The target is a bacterial putative 4-hydroxy-4-methyl-2-oxoglutarate aldolase.

Target sequence: MDMSMHDKLVALDTCAVSDALDSLGLPGAALGLHAVAGERRLAGEAVTVDLIEADSTTTSPRHLCTAAVDASGPDKVIVVAHHGRTHVAGWGGVLSAGAVARGAEGVIVDGAVRDLDEARQFGLTLYAATAVPVTARKRIVERDWNITVEIAGVRVDPGDYVLADGSGVVFIPRDRLDEILSIAETIAAKEARMLARVRAGEPVATVMSANYETMLDREALR

Starting minibinder: MSKKKTRAERKREKAEKVVVYYEKKFEEYEKLFEENGWDPDDPDDPEAVELQMIRRIIEVYKERYL

Modelled complex:
Amino acid sequence: MDMSMHDKLVALDTCAVSDALDSLGLPGAALGLHAVAGERRLAGEAVTVDLIEADSTTTSPRHLCTAAVDASGPDKVIVVAHHGRTHVAGWGGVLSAGAVARGAEGVIVDGAVRDLDEARQFGLTLYAATAVPVTARKRIVERDWNITVEIAGVRVDPGDYVLADGSGVVFIPRDRLDEILSIAETIAAKEARMLARVRAGEPVATVMSANYETMLDREALR
Amino acid sequence: MSKKKTRAERKREKAEKVVVYYEKKFEEYEKLFEENGWDPDDPDDPEAVELQMIRRIIEVYKERYL
Repeated sequence: MDMSMHDKLVALDTCAVSDALDSLGLPGAALGLHAVAGERRLAGEAVTVDLIEADSTTTSPRHLCTAAVDASGPDKVIVVAHHGRTHVAGWGGVLSAGAVARGAEGVIVDGAVRDLDEARQFGLTLYAATAVPVTARKRIVERDWNITVEIAGVRVDPGDYVLADGSGVVFIPRDRLDEILSIAETIAAKEARMLARVRAGEPVATVMSANYETMLDREALR
Repeated sequence: MSKKKTRAERKREKAEKVVVYYEKKFEEYEKLFEENGWDPDDPDDPEAVELQMIRRIIEVYKERYL
């Protein structure tokens, strides 16, 4: 009741949120992404970018990601759909400087990125699949920004919520946030009780058999 | 005179205010639980879940920013 939604999101982990999504039959976990620079935790609202391959005839109205950087700021996460490409960078050092100057919470790219030493130096939290030194120039252009994209198999609308930590990245539909957080909070409380029992010396098989197999059951979460 | 705060300094100042706010709320809730003999770790009690979330918020802000 008295806690802000942002503070709740920051205090939960991706595993609890992922479990909440599972209980509702919703996707949300973006696989294969991890922190490559900055802090291991990231939360905010998505500003989306869609990247496509270019050839000598492909044109774009702007350099990739620049509009999303300029539209970002506190509580925003720039989410770049690079579509799993690991042979070419979808994000680099000048963009990293820009995101930090805007006060963005961080950046997520489902593919390769470059200039990691600069991103670390600037203090940017950056999630990606891997690093590569190969420039996007003449290889990758922005199709559009602030549109629905697909990130590592998850559809993300602009303004959807993002949570990332050591286990990865999850996306939460903006219109389902309250419901998902409420479920995740209960899951986290149940797990905390089980952890305390195990740490107090109760047999793990006993602690986990009683409630664990039904913890995501909608009836048990009610 | 212009005092330009860094991104890290602004985050730290926000975190300090957040922690002060939630620590006060936590102390109020904790006293209420003690006075009534309620179980602060009961995952089926919505008030206990809220108390645990307040604790988590405090811990995360202290760990990351303070």

All structures and outcomes here are computed predictions, not measurements, and real binding may differ.

## Step 1: D41L/D42L/M53F

Q: Binder Asp41 hydrogen-bonds through its backbone to target Arg193, which Asp42 grazes. Binder Met53 rests against target Met3, Lys8, Leu12 and Glu185. What do two loop leucines and a phenylalanine do?

A: Predicted binding is weaker, so the starting design remains the template, the best so far. Phe53 trades target Met3 for Ala11. The loop loses its hydrogen bond and Asp39's salt bridge to target Arg193, which may outweigh contacts gained elsewhere.

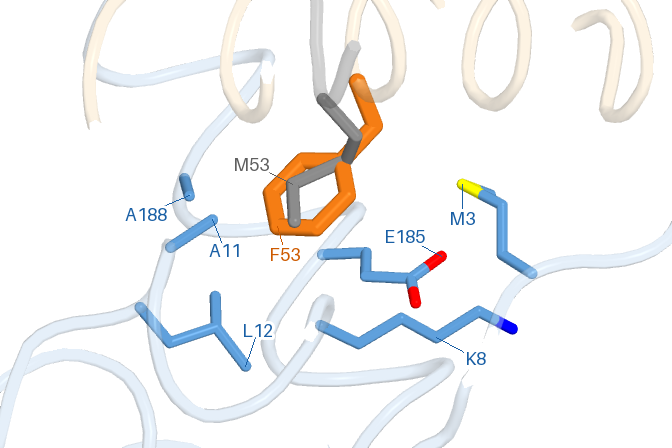
M53F near target Met3, Ala11 and Leu12, with the old side chain gray, the new one orange and target residues blue. Here and below, any dashes link polar atoms that lie close in one sampled model; only those that persist from model to model count as bonds in the text.

## Step 2: D39F/R56M

Q: Binder Asp39, in the loop, pairs with target Arg193, while Arg56, on helix 2, hydrogen-bonds to the backbone of target Ala188. How do nonpolar replacements fare?

A: They bring a predicted loss. Met56 lies against target Ala11 and Ala188, but Phe39 finds no lasting partner. The added packing apparently cannot replace the polar links.

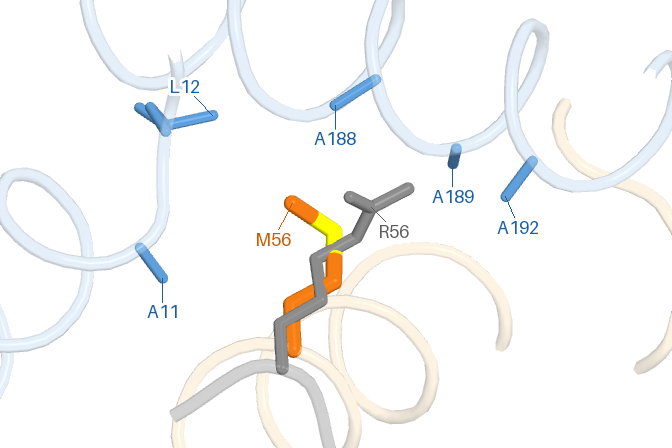
R56M beside target Ala11, Leu12 and Ala188.

## Step 3: D39E/D41K/V49P

Q: Binder Asp39 and Asp41 hold target Arg193, and Val49 in helix 2 touches target Glu185. What follows when all three change?

A: Predicted binding is far weaker, with no reliable placement of the binder. Proline may distort the helix, and lysine may repel target Arg193.

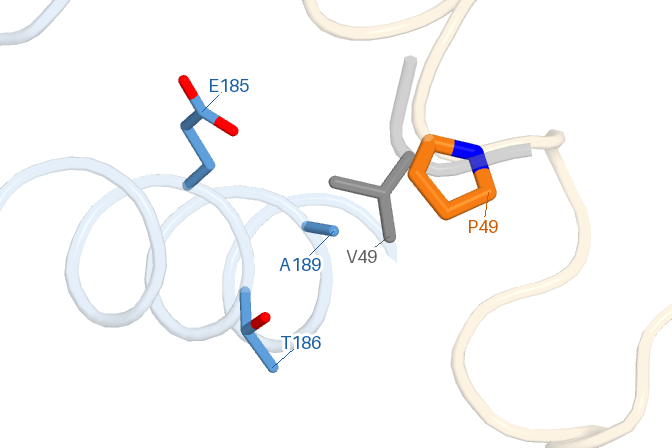
V49P overlaid on the template's pose, near target Glu185, Thr186 and Ala189.

## Step 4: M53F/V60D

Q: On binder helix 2, Met53 sits by target Met3 and Leu12, and Val60 brushes target Val10, Ala11 and Arg41. Do a ring and an acid suit these sites?

A: The predicted loss is large, and the binding geometry is uncertain. Phe53 also appeared in the milder loss of step 1, so suspicion falls on Asp60, a charge facing nonpolar side chains.

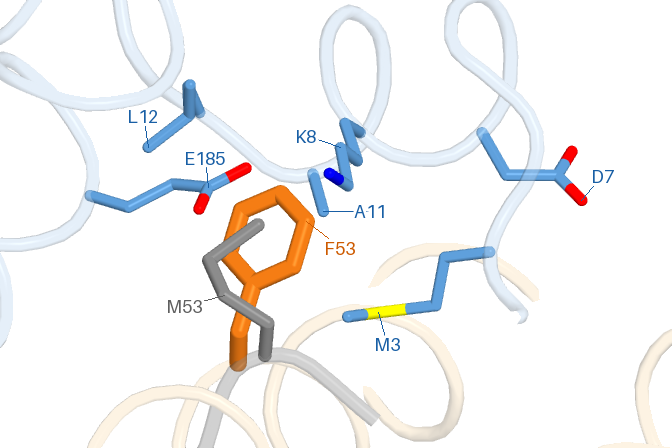
M53F superimposed on the template's pose, among target Met3, Lys8 and Leu12.

## Step 5: K25V/M53A

Q: Binder Lys25, on helix 1, forms a salt bridge with target Asp2, and Met53 reaches target Lys8 and Leu12. What if both are shortened?

A: A large predicted loss follows, leaving no dependable contacts to inspect. Removing a charge pair and most of a packing side chain together may cost too much.

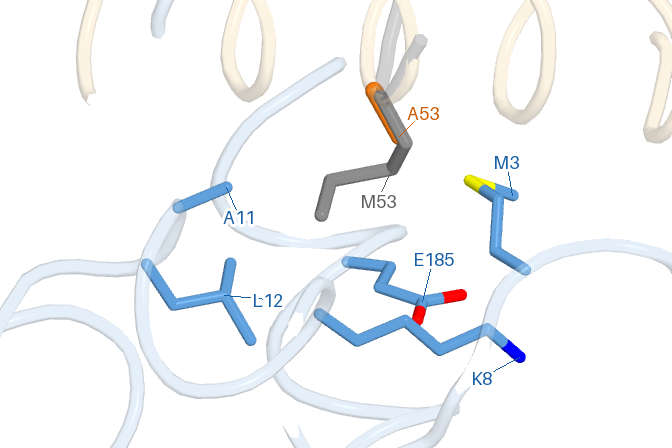
M53A placed in the template's pose, with target Met3, Leu12 and Glu185.

## Step 6: Y21E/K25M/M53A

Q: Binder Tyr21 skims target Asp2, the partner of Lys25, while Met53 lies between target Met3 and Glu185. How does this combination compare with the template?

A: Predicted binding is much weaker, and no clear docking emerges. Ala53, shared with step 5, is a suspect, though Glu21 could also repel target Asp2.

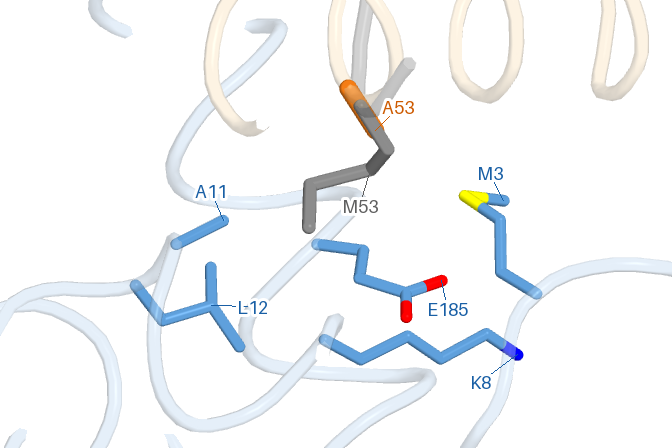
M53A overlaid on the template's pose, facing target Lys8, Ala11 and Leu12.

## Step 7: D41E/E50L/M53K

Q: Binder Asp41 bonds to target Arg193. Binder Glu50 and Met53 both touch target Met3, with Glu50 near the like charge of target Asp2. What does rearranging the charges do?

A: It gives a large predicted loss and an unresolved binding mode. Burying Lys53 may cost more than Leu50 saves in repulsion.

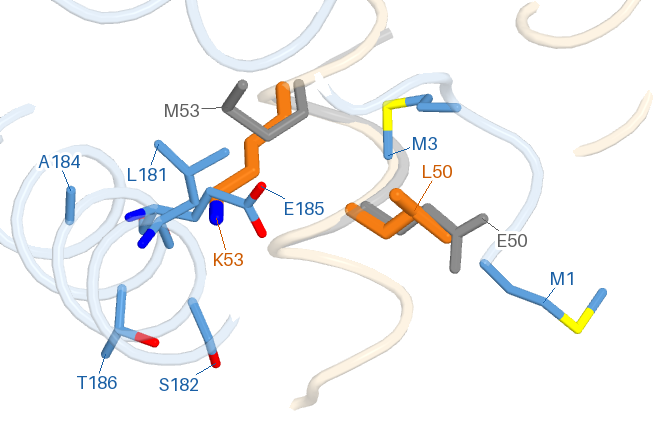
E50L/M53K set onto the template's pose, near target Met1, Met3 and Glu185.

## Step 8: Y29L/I57S/R64E

Q: Binder Tyr29 has no regular partner, Ile57 nestles against target Met3, Asp7 and Ala11, and Arg64 engages target Glu39 and Arg41. What is the effect of replacing them?

A: Predicted binding is far weaker, without a trustworthy pose. Serine probably gives up central hydrophobic packing, and Glu64 may repel target Glu39.

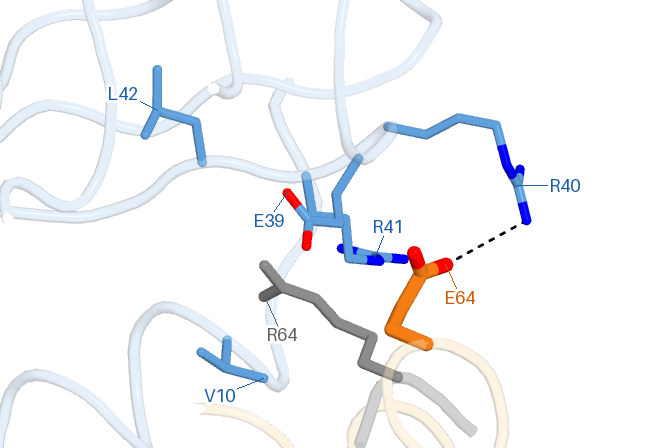
R64E near target Glu39, Arg40 and Arg41.

## Step 9: R7K/Y22H/I57N

Q: Binder Arg7 hydrogen-bonds to the target backbone at Ala104 and Gly123. Binder Tyr22 and Ile57 cover target Met3 and Asp7. Can smaller or more polar residues stand in?

A: The result is a large predicted loss, with the binder's position undetermined. Poorer cover for target Met3 is plausible, but no mutation is tested alone.

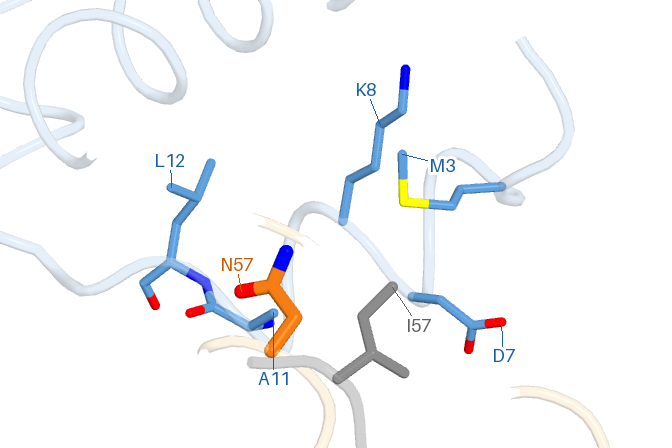
I57N superimposed on the template's pose, beside target Met3, Asp7 and Ala11.

## Step 10: D41E/M53A/V60T

Q: Binder Asp41 links to target Arg193, Met53 contacts the patch around target Leu12, and Val60 just reaches target Val10. How do these mutations fare together?

A: Predicted binding is much weaker, and the modelled complex is too uncertain to explain why. Every Ala53 variant has fared this way, suggesting that a methyl group is too little here.

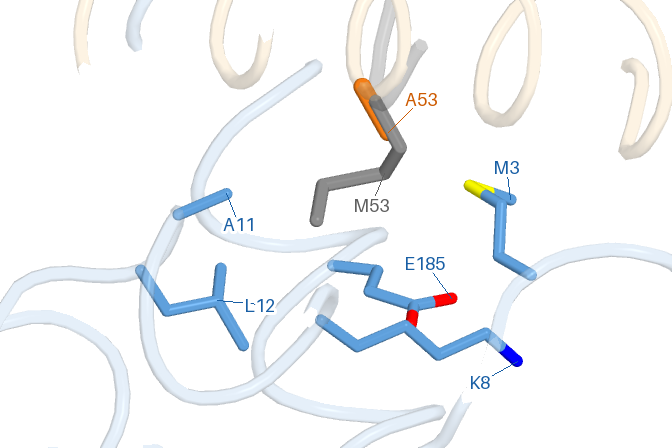
M53A laid over the template's pose, near target Met3, Lys8 and Glu185.

## Step 11: M53R/R56H/R64Y

Q: Along binder helix 2, Met53 meets target Met3 and Lys8, Arg56 bonds to target Ala188, and Arg64 pairs with target Glu39. What happens when all are exchanged?

A: There is a large predicted loss and no convincing docked arrangement. Like lysine, Arg53 may be ill suited to a partly nonpolar site beside target Lys8.

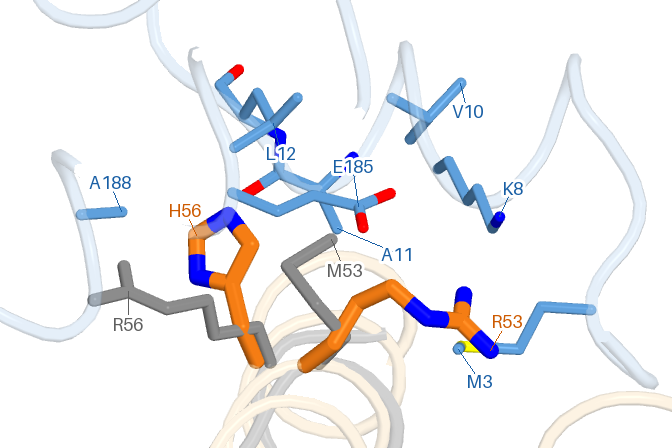
M53R/R56H overlaid on the template's pose, with target Lys8, Leu12 and Ala188.

## Step 12: Y21K/V60T/R64M

Q: Binder Tyr21 grazes target Asp2, and Val60 grazes target Val10, Ala11 and Arg41. Binder Arg64 bonds to target Glu39 and the Arg41 backbone, but sits near that arginine's charge. What do these replacements yield?

A: They yield a predicted gain and become the template. Thr60 settles against target Val10, Ala11 and Arg41, Met64 leans on target Arg41, and Lys21 has no stable contact. Binder Lys25 and Tyr29 now touch target Met1. Closer packing and less repulsion may both contribute.

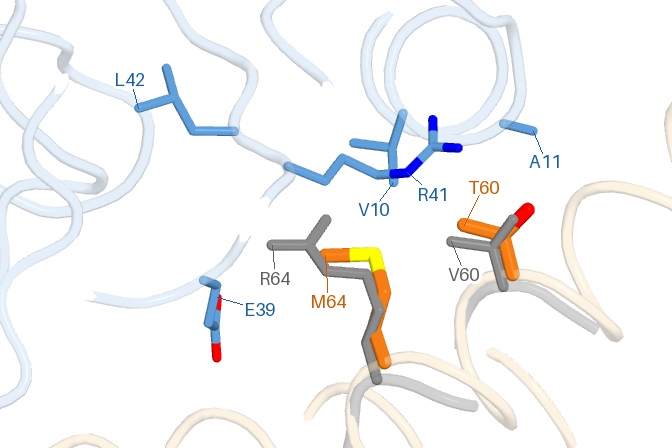
V60T/R64M beside target Val10, Ala11, Glu39 and Arg41.

## Step 13: Y29M/T60L/Y61R

Q: Binder Tyr29 touches target Met1, and Thr60 touches target Val10, Ala11 and Arg41. Binder Tyr61 covers target Val10 and hydrogen-bonds to target Asp7. What comes of changing them?

A: Predicted binding is far weaker. Arg61 forms a salt bridge with target Asp7 but lacks the ring's packing, Leu60 misses target Ala11, and Met29 disengages. The new charge pair seems a poor substitute for a close fit.

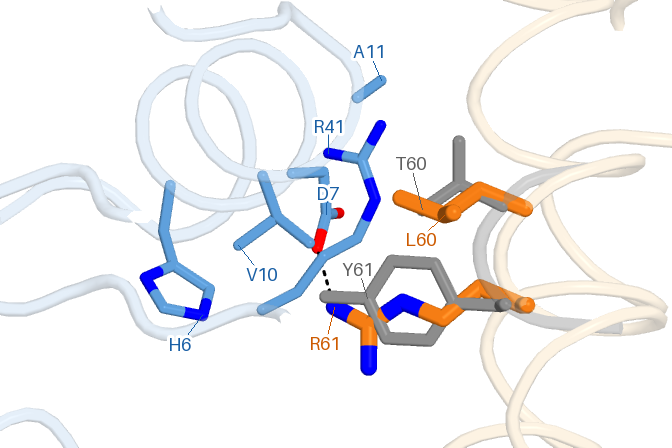
T60L/Y61R near target Asp7, Val10 and Ala11.

## Step 14: R7Y/K25M

Q: Binder Arg7 hydrogen-bonds to the target backbone at Ala104, Glu105 and Gly123. Binder Lys25 touches target Met1 and bonds to the backbone of target Asp2. What does removing both charges do?

A: Predicted binding is stronger, and both mutations are kept. Tyr7 retains the bond to target Ala104 and lies against target Val100, Gly103 and Leu124, while Met25 still touches target Met1. The ring's packing may explain the gain, despite lost salt bridges to target Glu105 and Lys190, though its effect is not isolated.

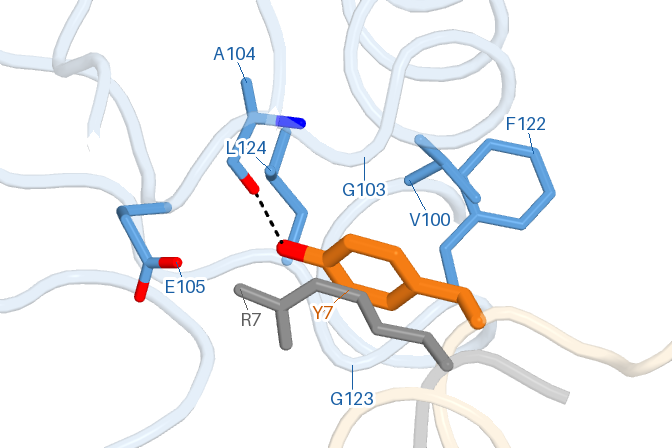
R7Y among target Val100, Gly103, Ala104 and Leu124.

## Step 15: V18K/F26Y/M53T

Q: Binder Val18 only brushes target Asp7, Phe26 has no consistent contact, and Met53 spans target Met3, Lys8, Leu12 and Glu185. How do more polar residues perform?

A: This is a predicted gain, and all three join the template. Lys18 forms a salt bridge with target Asp7, Thr53 keeps target Met3 and Glu185, and Tyr26 remains unengaged. The new pair may supply the benefit, while branched, uncharged threonine may preserve packing that alanine cannot.

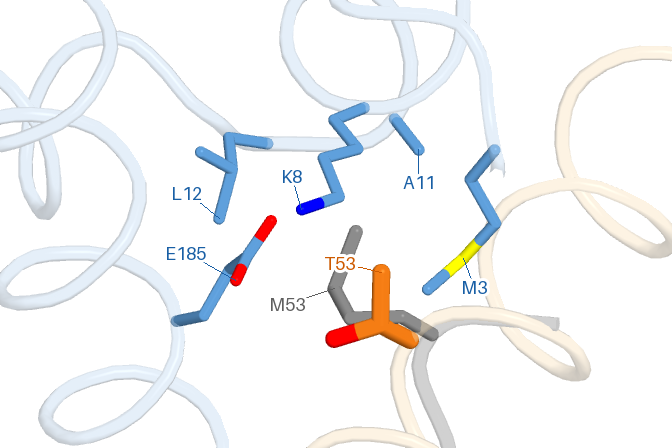
M53T with target Met3, Lys8, Leu12 and Glu185.

## Step 16: P43Q/V49Y/R56I

Q: Binder Pro43 rests on target Ala189, Lys190 and Arg193, Val49 meets target Glu185, and Arg56 now only skims the area around target Ala188. Where do these mutations lead?

A: They lead to a large predicted loss. Gln43 keeps only target Arg193, Tyr49 shifts to target Ala189, and Ile56 touches target Ala11. Binder Asp39 and Asp41 lose their bonds to target Arg193, perhaps because the loop loosens without proline or the bulky tyrosine displaces it.

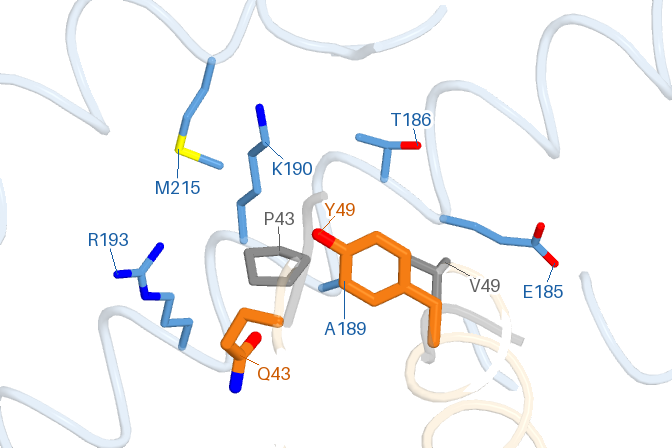
P43Q/V49Y near target Glu185, Ala189, Lys190 and Arg193.

## Step 17: Y22E/T60F

Q: Binder Tyr22 covers target Met3 and hydrogen-bonds to target Asp7 and the Ser4 backbone. Binder Thr60 sits on target Val10 and Ala11. What do an acid and a ring do here?

A: Predicted binding is much weaker, so the template stands. Glu22 loses tyrosine's contacts and brings a like charge near target Asp7, the likeliest cause. Phe60 contacts target Val10, Ala11 and Arg41, but may crowd binder Tyr61, which leaves target Val10.

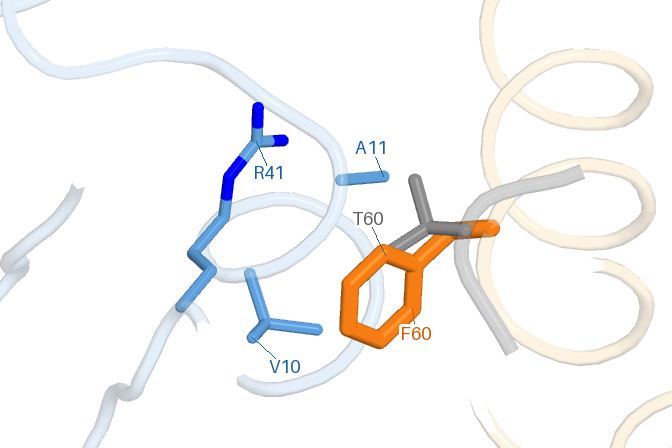
T60F against target Val10, Ala11 and Arg41.

## The final design

The best design comes from step 15 and carries R7Y/V18K/Y21K/K25M/F26Y/M53T/V60T/R64M. Its predicted binding is far stronger than the starting design's, and its interface is modelled with confidence.

Final sequence: MSKKKTYAERKREKAEKKVVKYEKMYEEYEKLFEENGWDPDDPDDPEAVELQTIRRIIETYKEMYL

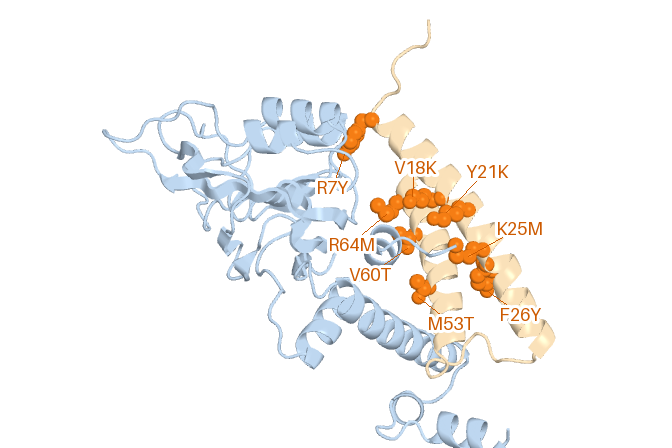
The final complex, with the target pale blue, the binder pale orange and side chains that differ from the start as orange spheres.

## What the predictions favor

The predictions favor close packing over target Met3, Asp7, Val10 and Ala11. Binder Ile54 and Ile57 supply hydrophobic bulk, Tyr22 and Tyr61 combine ring packing with hydrogen bonds to target Asp7, and Lys18 complements its charge. Binder position 53 accepts methionine or threonine, and position 60 suits compact threonine.

Around this core, the favored binder has an aromatic residue at 7 against target Val100 and Leu124, an uncharged one at 64 beside target Arg41, and a loop whose Asp39, Asp41 and Pro43 hold target Arg193.

Because mutations were tested in groups, individual preferences remain inferences. The predictions argue against alanine or positive charge at binder position 53, acids at 22 or 60, bulky residues at 60, small polar residues at 57, proline within helix 2, and disturbing the loop.